Engineer: What surface does the binder cover? The target is a STAS/SEC14 domain-containing protein from Hymenobacter, and the binder is a nanobody.

Target sequence: MFFALNSVAAQIEPDFQLIRWEWAGPIVREDFRAAFEKLVTCSTAHGITRWLADISRMPPVGIDEQAWLSEMWMEQFAAAGIQAVAVIEPIALHNQLVVESILADGRRYIRVEIQFFSDIPAALDWLAGSDQQAQQLEARWEQNKAQDKWGGPHPSLPE

Starting nanobody: QVQLVESGGGLVQAGGSLRLSCAASGRTSDDLYMGWFRQAPGKERESVAAISLRRGFTHYADSVKGRFTISRDNSKNTVYLQMNSLKPEDTAVYYCAAVEGIGIFRAGWYDYWGQGTQVTVSS

Modelled complex:
Amino acid sequence: MFFALNSVAAQIEPDFQLIRWEWAGPIVREDFRAAFEKLVTCSTAHGITRWLADISRMPPVGIDEQAWLSEMWMEQFAAAGIQAVAVIEPIALHNQLVVESILADGRRYIRVEIQFFSDIPAALDWLAGSDQQAQQLEARWEQNKAQDKWGGPHPSLPE
Amino acid sequence: QVQLVESGGGLVQAGGSLRLSCAASGRTSDDLYMGWFRQAPGKERESVAAISLRRGFTHYADSVKGRFTISRDNSKNTVYLQMNSLKPEDTAVYYCAAVEGIGIFRAGWYDYWGQGTQVTVSS
């Protein structure tokens, strides 16, 4: 199950209780907040417990959006029942510091394993538990992303 | 309020094996994230291996992957580090560490630390 919302592309793998998403594009305030809320609501609706969060190419997150993540979004995330997050490390050092800051702000009420990776196959292997399954998940992602199943200005799959 | 006691360090020849143990006591829960860190003289402390007591998921530093194995015994709140194919570069003080809540494979995220146990690998 694949969907795109503004700068986020995401794929749900129900057999693994996993969502993989990547941020690729600009940050616009309402779009940013809507995307992060959608990731939480999708996770709850599909019983997702595992995230692969590819923020490697995310533009620098501004102070207002960092504050919103810490003050509003982290509580929603904590309530969603996510147990493990593999983060693909942001290329921008600023965003590495943003991630550390929002985790520190939420440290007292979040119960989650978070690990950082520079490489998708290693992250998938950690989440899925086998190298063969990680390769299959990557192949499905590449196929769906390349096909552009919805070519409109607001492409979304029913999900 | 969590106390960590390491054991199993010592002197071993290159290519040999050692097994470290770390027992957690005090106020513990099954959502502890526990791991091993090491510090050689003149170097910064580095992550070695970690395990979630709740989920059993493991993580390893690249330098030890395939040679070291972390495991758990939740009935004893204990983790083990089996160290095989030891190299002189593995010589360090090994520290057990633990945290509740957020499990991250980085030293700055651990709240509880043991006293350390010396591992020396001779040529």

Analyst: It covers a strand, the neighboring helix and the loop between them. The target's strand includes E113 to F117, the helix presents E100, L103 and R107, and the loop carries R111. Numbering is sequential along each chain, with no antibody scheme. All the structures are models, and every binding outcome is predicted from them, not measured.

Engineer: What does Y110→D do, in the binder's CDR3?

Analyst: It is expected to hurt. The tyrosine only grazes the target's R107, and the mutant cannot be placed reliably on the target, so the contacts don't explain the loss. The starting design remains the running best.

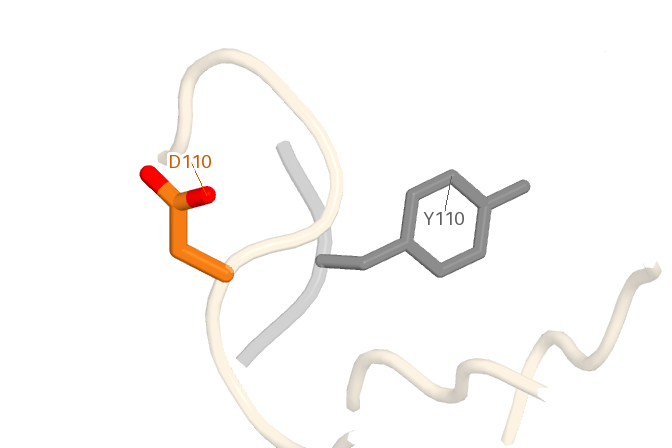
Y110→D, with the mutant laid onto the earlier pose, shows the old side chain in gray and the new in orange; target residues, blue in close-ups, are too distant to appear. Throughout, dashed lines are the polar contacts of just the one model drawn; the text follows the consensus of the predictions, so the two can differ.

Engineer: And R55→T, in CDR2?

Analyst: That swap is expected to help, and it joins the running best. Arginine rests against the target's Q83 and E113, forming a salt bridge with E113. Threonine keeps only the Q83 contact, while the binder's I102 gains one with the target's V112. A short, neutral side chain may suit this spot well enough to outweigh the lost bridge.

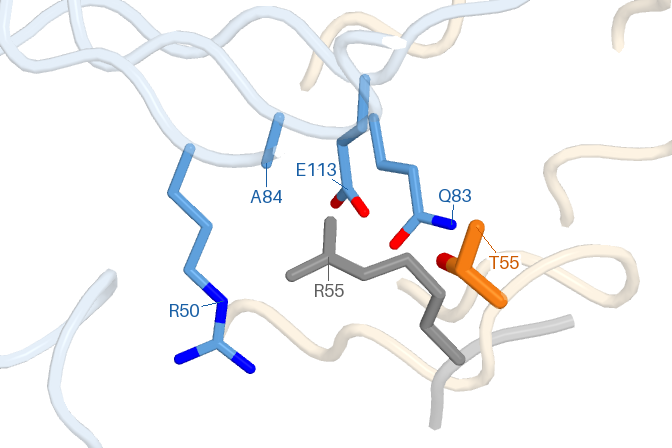
R55→T is shown with target residues R50, Q83, A84 and E113.

Engineer: How about G103→V, in CDR3?

Analyst: It is expected to hurt badly. The glycine's backbone hydrogen-bonds to the backbone of the target's V112 and I114, whereas the mutant has no dependable pose. Such close pairing probably leaves no room for a branched side chain.

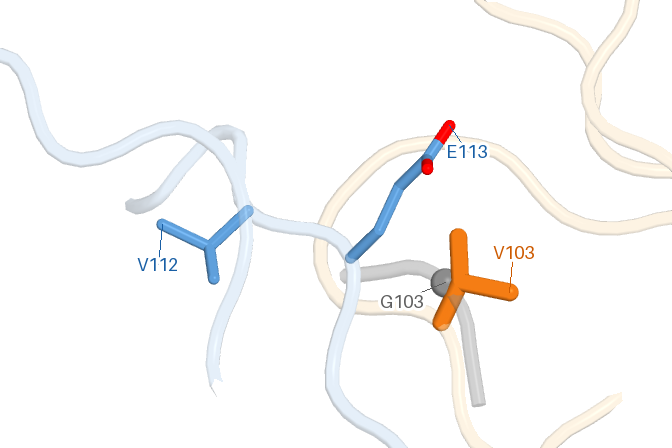
G103→V appears beside the target's V112 and E113.

Engineer: What happens with R106→F, in the same loop?

Analyst: This one is expected to hurt. Arginine forms salt bridges with the target's E89 and E100 and lies against its F116. Phenylalanine holds no lasting contact. An aromatic ring might seem a good partner for F116, but the two acids apparently call for a positive charge.

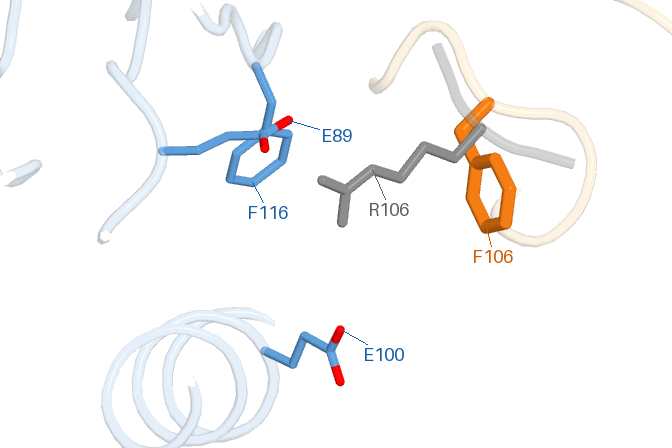
R106→F is drawn with the target's E89, E100 and F116.

Engineer: And its neighbor, F105→Y?

Analyst: The swap is expected to hurt a great deal. F105 hydrogen-bonds through its backbone to the target's Q115, and with tyrosine the binder's placement becomes uncertain. Tyrosine could offer the same backbone bond, so that contact doesn't explain why one added hydroxyl costs so much.

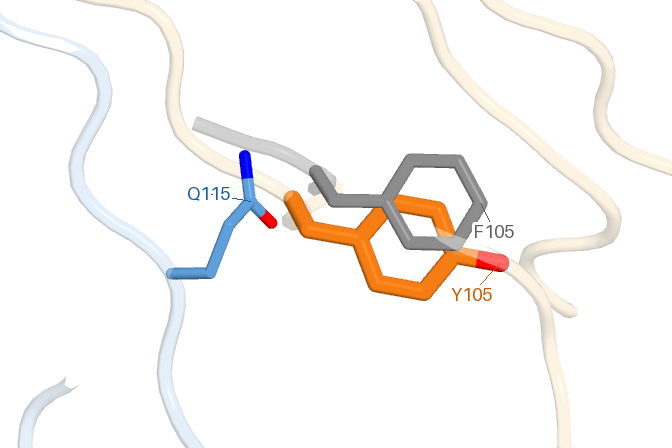
F105→Y is shown next to the target's Q115.

Engineer: What about D31→E, in CDR1?

Analyst: It is expected to make little difference, so D31 stays. Both acids form a salt bridge with the target's R111. The mutant loses the packing against R111 and the contact between binder I102 and target V112, which suggests that the charge matters more than the exact fit.

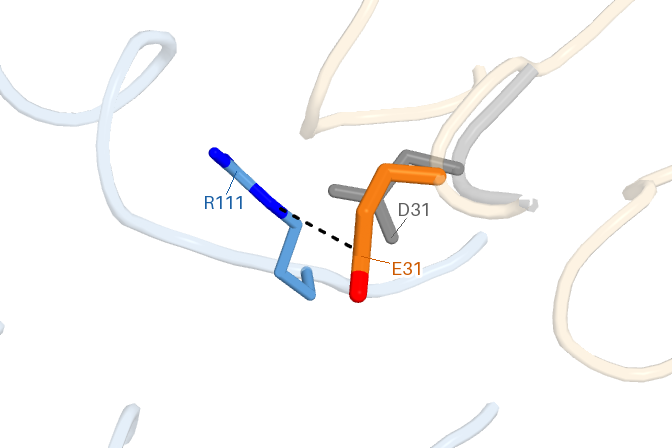
D31→E appears with the target's R111.

Engineer: How does V99→A, in CDR3, fare?

Analyst: It is expected to help, and the running best now carries both T55 and A99. Valine just brushes the target's R107, and alanine has no consistent target contact. Binder I102 also loses its contact with target V112. Nothing here explains the gain, though a smaller residue might let the loop settle more comfortably.

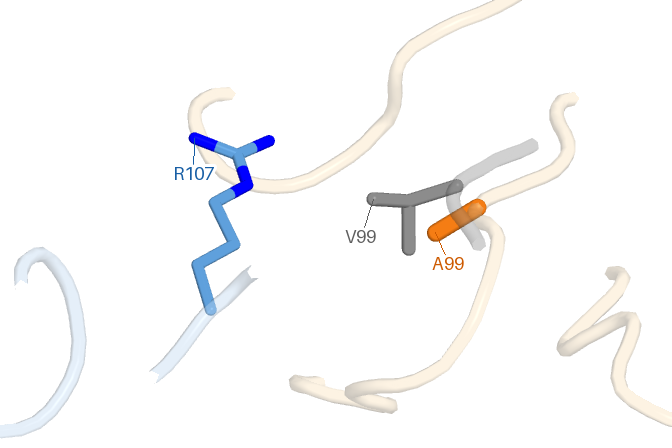
V99→A is drawn with the target's R107.

Engineer: And R54→K, in CDR2?

Analyst: That is expected to hurt. Arginine lies against the target's R111 and hydrogen-bonds to its backbone, while lysine makes no stable contact. The charge is unchanged, so arginine's flat, hydrogen-bonding tip is probably what counts.

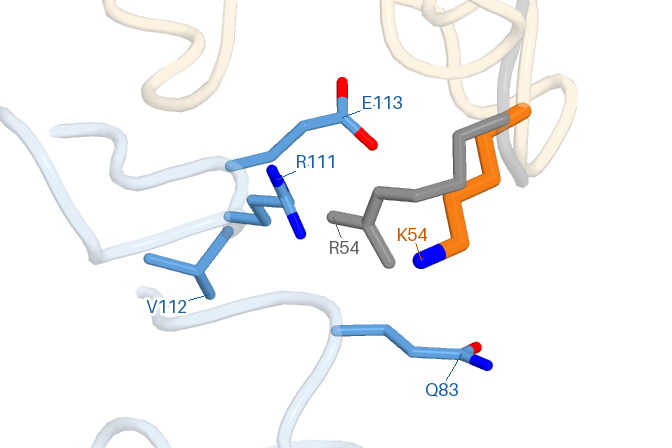
R54→K is shown among the target's Q83, R111, V112 and E113.

Engineer: What if T55→R restores the original residue, now alongside A99?

Analyst: It is expected to hurt severely. Arginine keeps threonine's packing against the target's Q83 and adds hydrogen bonds to it. However, binder R54 loses its hold on target R111, and binder I102 loses contact with target I114. The local gains seem to come at the expense of the wider interface.

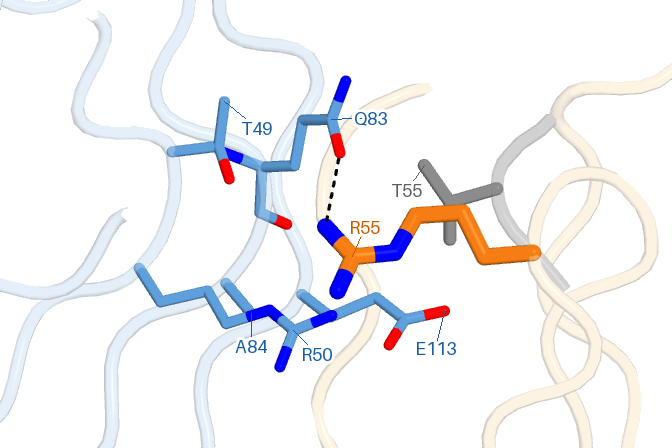
T55→R appears with the target's T49, R50, Q83, A84 and E113.

Engineer: What does G103→S do in CDR3?

Analyst: Serine is expected to hurt heavily. Glycine's backbone bonds to the target's V112, I114 and Q115 give way to a faint touch on I114. Binder I102 gains hydrogen bonds to target R107, while binder R106 comes off target F116. Together with the valine mutant, this suggests that even a small side chain disrupts the strand pairing.

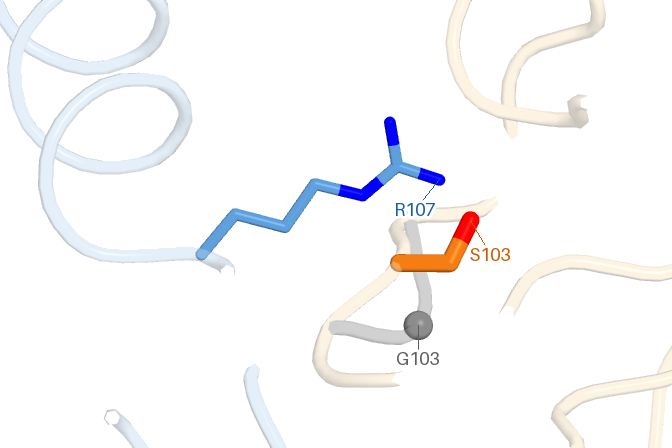
G103→S is shown with the target's R107, the old binder laid onto the new pose.

Engineer: And Y33→G, in CDR1?

Analyst: It is expected to hurt a lot. Tyrosine sits against the target's E113 and hydrogen-bonds to its Q115, and glycine does neither. Removing the ring probably leaves that part of the strand uncovered.

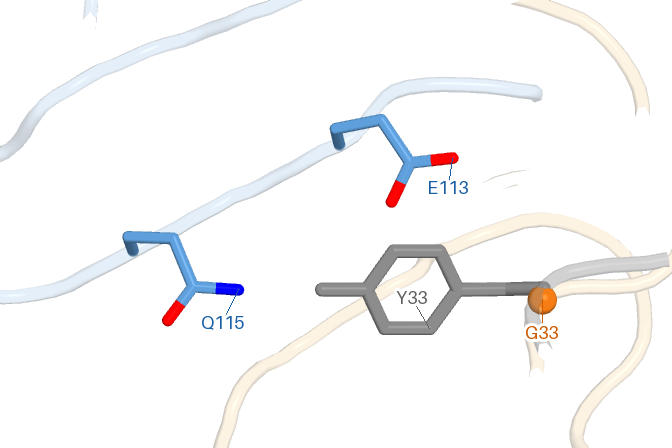
Y33→G is drawn with the target's E113 and Q115.

Engineer: How about I104→L, in CDR3?

Analyst: This swap is expected to hurt sharply. Isoleucine touches the target's I114, and leucine reaches both I114 and F116. Yet binder R106 loses its salt bridge to target E89, and binder W109 loses contact with target A104. Moving the side chain's branch point may shift the rest of the loop.

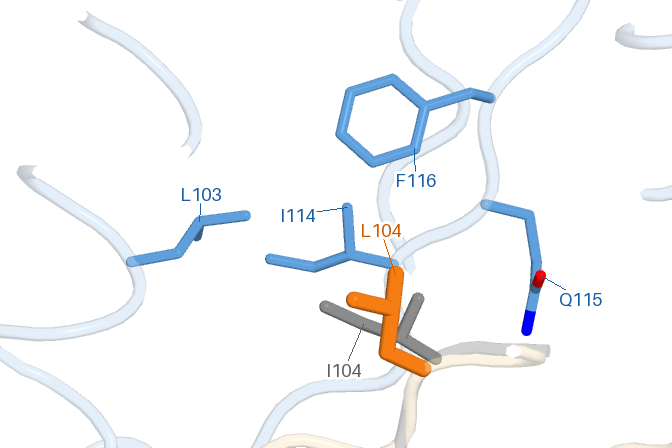
I104→L appears among the target's L103, I114, Q115 and F116.

Engineer: What comes of H59→L, in CDR2?

Analyst: Leucine is expected to hurt greatly. Both residues lie against the target's Q115, F117 and W126, but only histidine hydrogen-bonds to W126. The site seems to prefer a flat, polar ring over plain hydrophobic bulk.

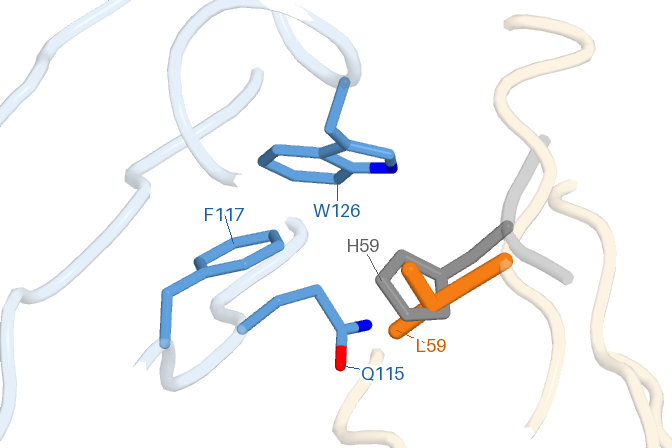
H59→L is shown with the target's Q115, F117 and W126.

Engineer: And G101→V, in CDR3?

Analyst: It is expected to hurt. Glycine only skims the target's I110, R111 and V112, while valine presses against the target from R108 through R111. The added contact doesn't explain the loss; perhaps the loop needs glycine's backbone freedom.

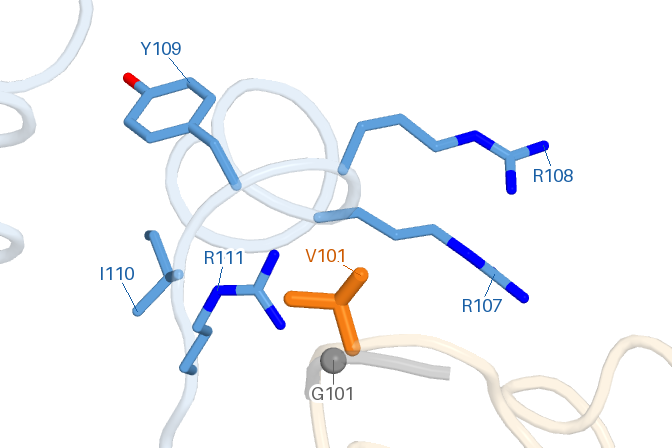
G101→V is drawn beside target residues R107 through R111.

Engineer: What about T55→N, in CDR2?

Analyst: Asparagine is expected to help, so the running best now has N55 with A99. Threonine rests on the target's Q83, whereas asparagine only lightly touches Q83 and E113. No new bond accounts for the gain. This position may do best with a neutral polar residue that stays out of the way.

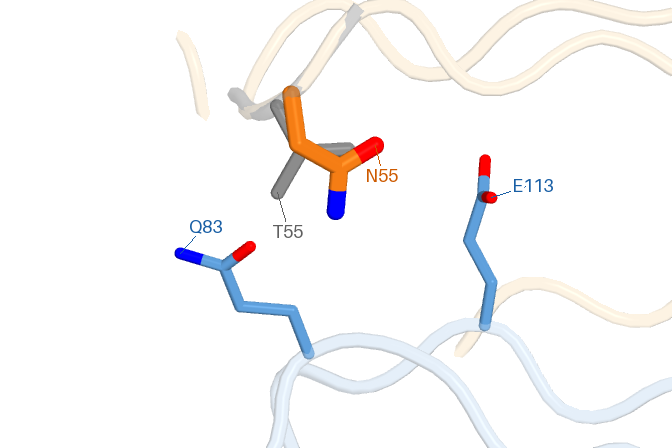
T55→N appears with the target's Q83 and E113.

Engineer: And N55→K, at that same position?

Analyst: Lysine is expected to hurt badly. It sits more firmly against the target's Q83, but binder R54 loses its hydrogen bond to the backbone of target R111, and binder F57 loses contact with target R50. As with arginine, a long, positive side chain here seems to unsettle its neighbors.

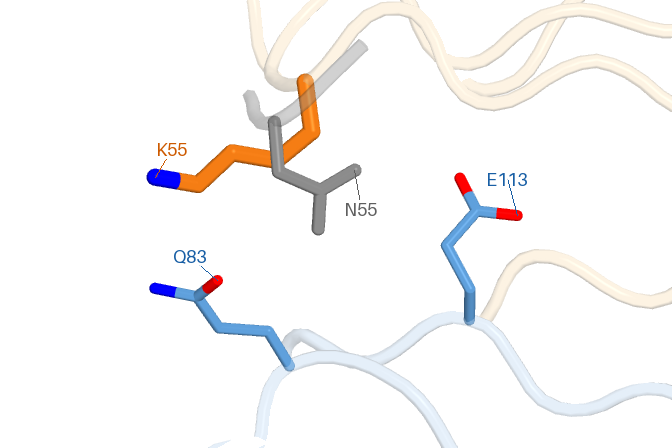
N55→K is shown with the target's Q83 and E113.

Engineer: How does D31→L, in CDR1, fare?

Analyst: It is expected to hurt by a wide margin. Aspartate's packing and salt bridge with the target's R111 disappear, and leucine finds no steady partner. The binder's D30, L32 and R54 gain contacts with the target's R111, V112 and Q83 respectively, while binder I102 loses its backbone bond to target I110. Since glutamate is tolerated here, the missing negative charge is the likely cause.

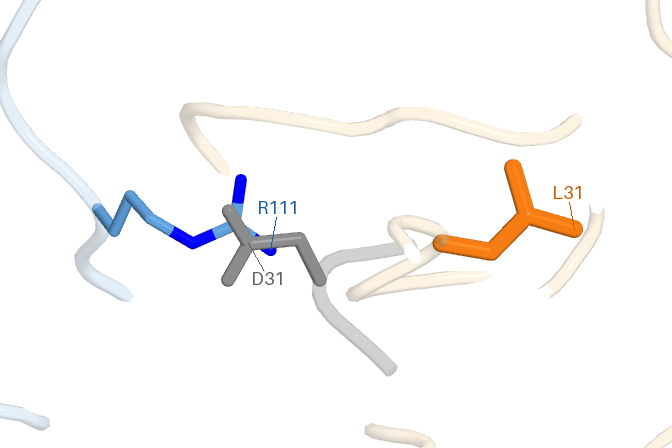
D31→L is drawn with the target's R111.

Engineer: Which design is best overall?

Analyst: The one carrying R55→N and V99→A. Together these swaps are expected to help greatly relative to the start, although confidence in the modeled interface is only moderate.

Its sequence: QVQLVESGGGLVQAGGSLRLSCAASGRTSDDLYMGWFRQAPGKERESVAAISLRNGFTHYADSVKGRFTISRDNSKNTVYLQMNSLKPEDTAVYYCAAAEGIGIFRAGWYDYWGQGTQVTVSS

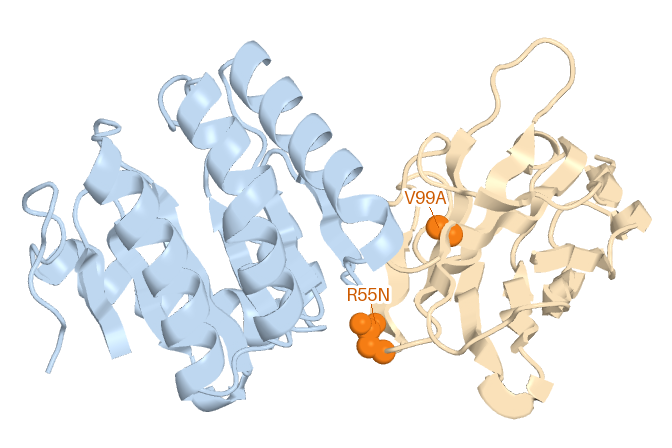
The whole final complex shows the target in pale blue and the binder in pale orange, with the changed side chains, N55 and A99, as orange spheres.

Engineer: So what does this target want from a binder?

Analyst: The predictions favor a CDR3 that pairs its backbone with the target's strand, with glycine at binder position 103, flanked by G101, I102, I104 and F105. The binder's I102 and W109 supply hydrophobic cover for the target's helix around L103. Charges should be complementary: an acid at binder position 31 for target R111, binder R106 for target E89 and E100, and binder D111 for target R107 and R108. Further along, the binder's Y33, S52, F57 and H59 cover the strand and the target's W126, while binder R54 holds the backbone of target R111. No mutant tests S52, F57, I102, W109 or D111, so their roles rest on modeled contacts alone.

The predictions also favor a compact, neutral polar residue at binder position 55 and a small one at 99. They argue against long, positive side chains at 55, added bulk at either glycine, and aspartate at 110. Even conservative swaps at 54, 104 and 105 are expected to hurt, and an extra contact is a poor trade when neighboring residues lose theirs.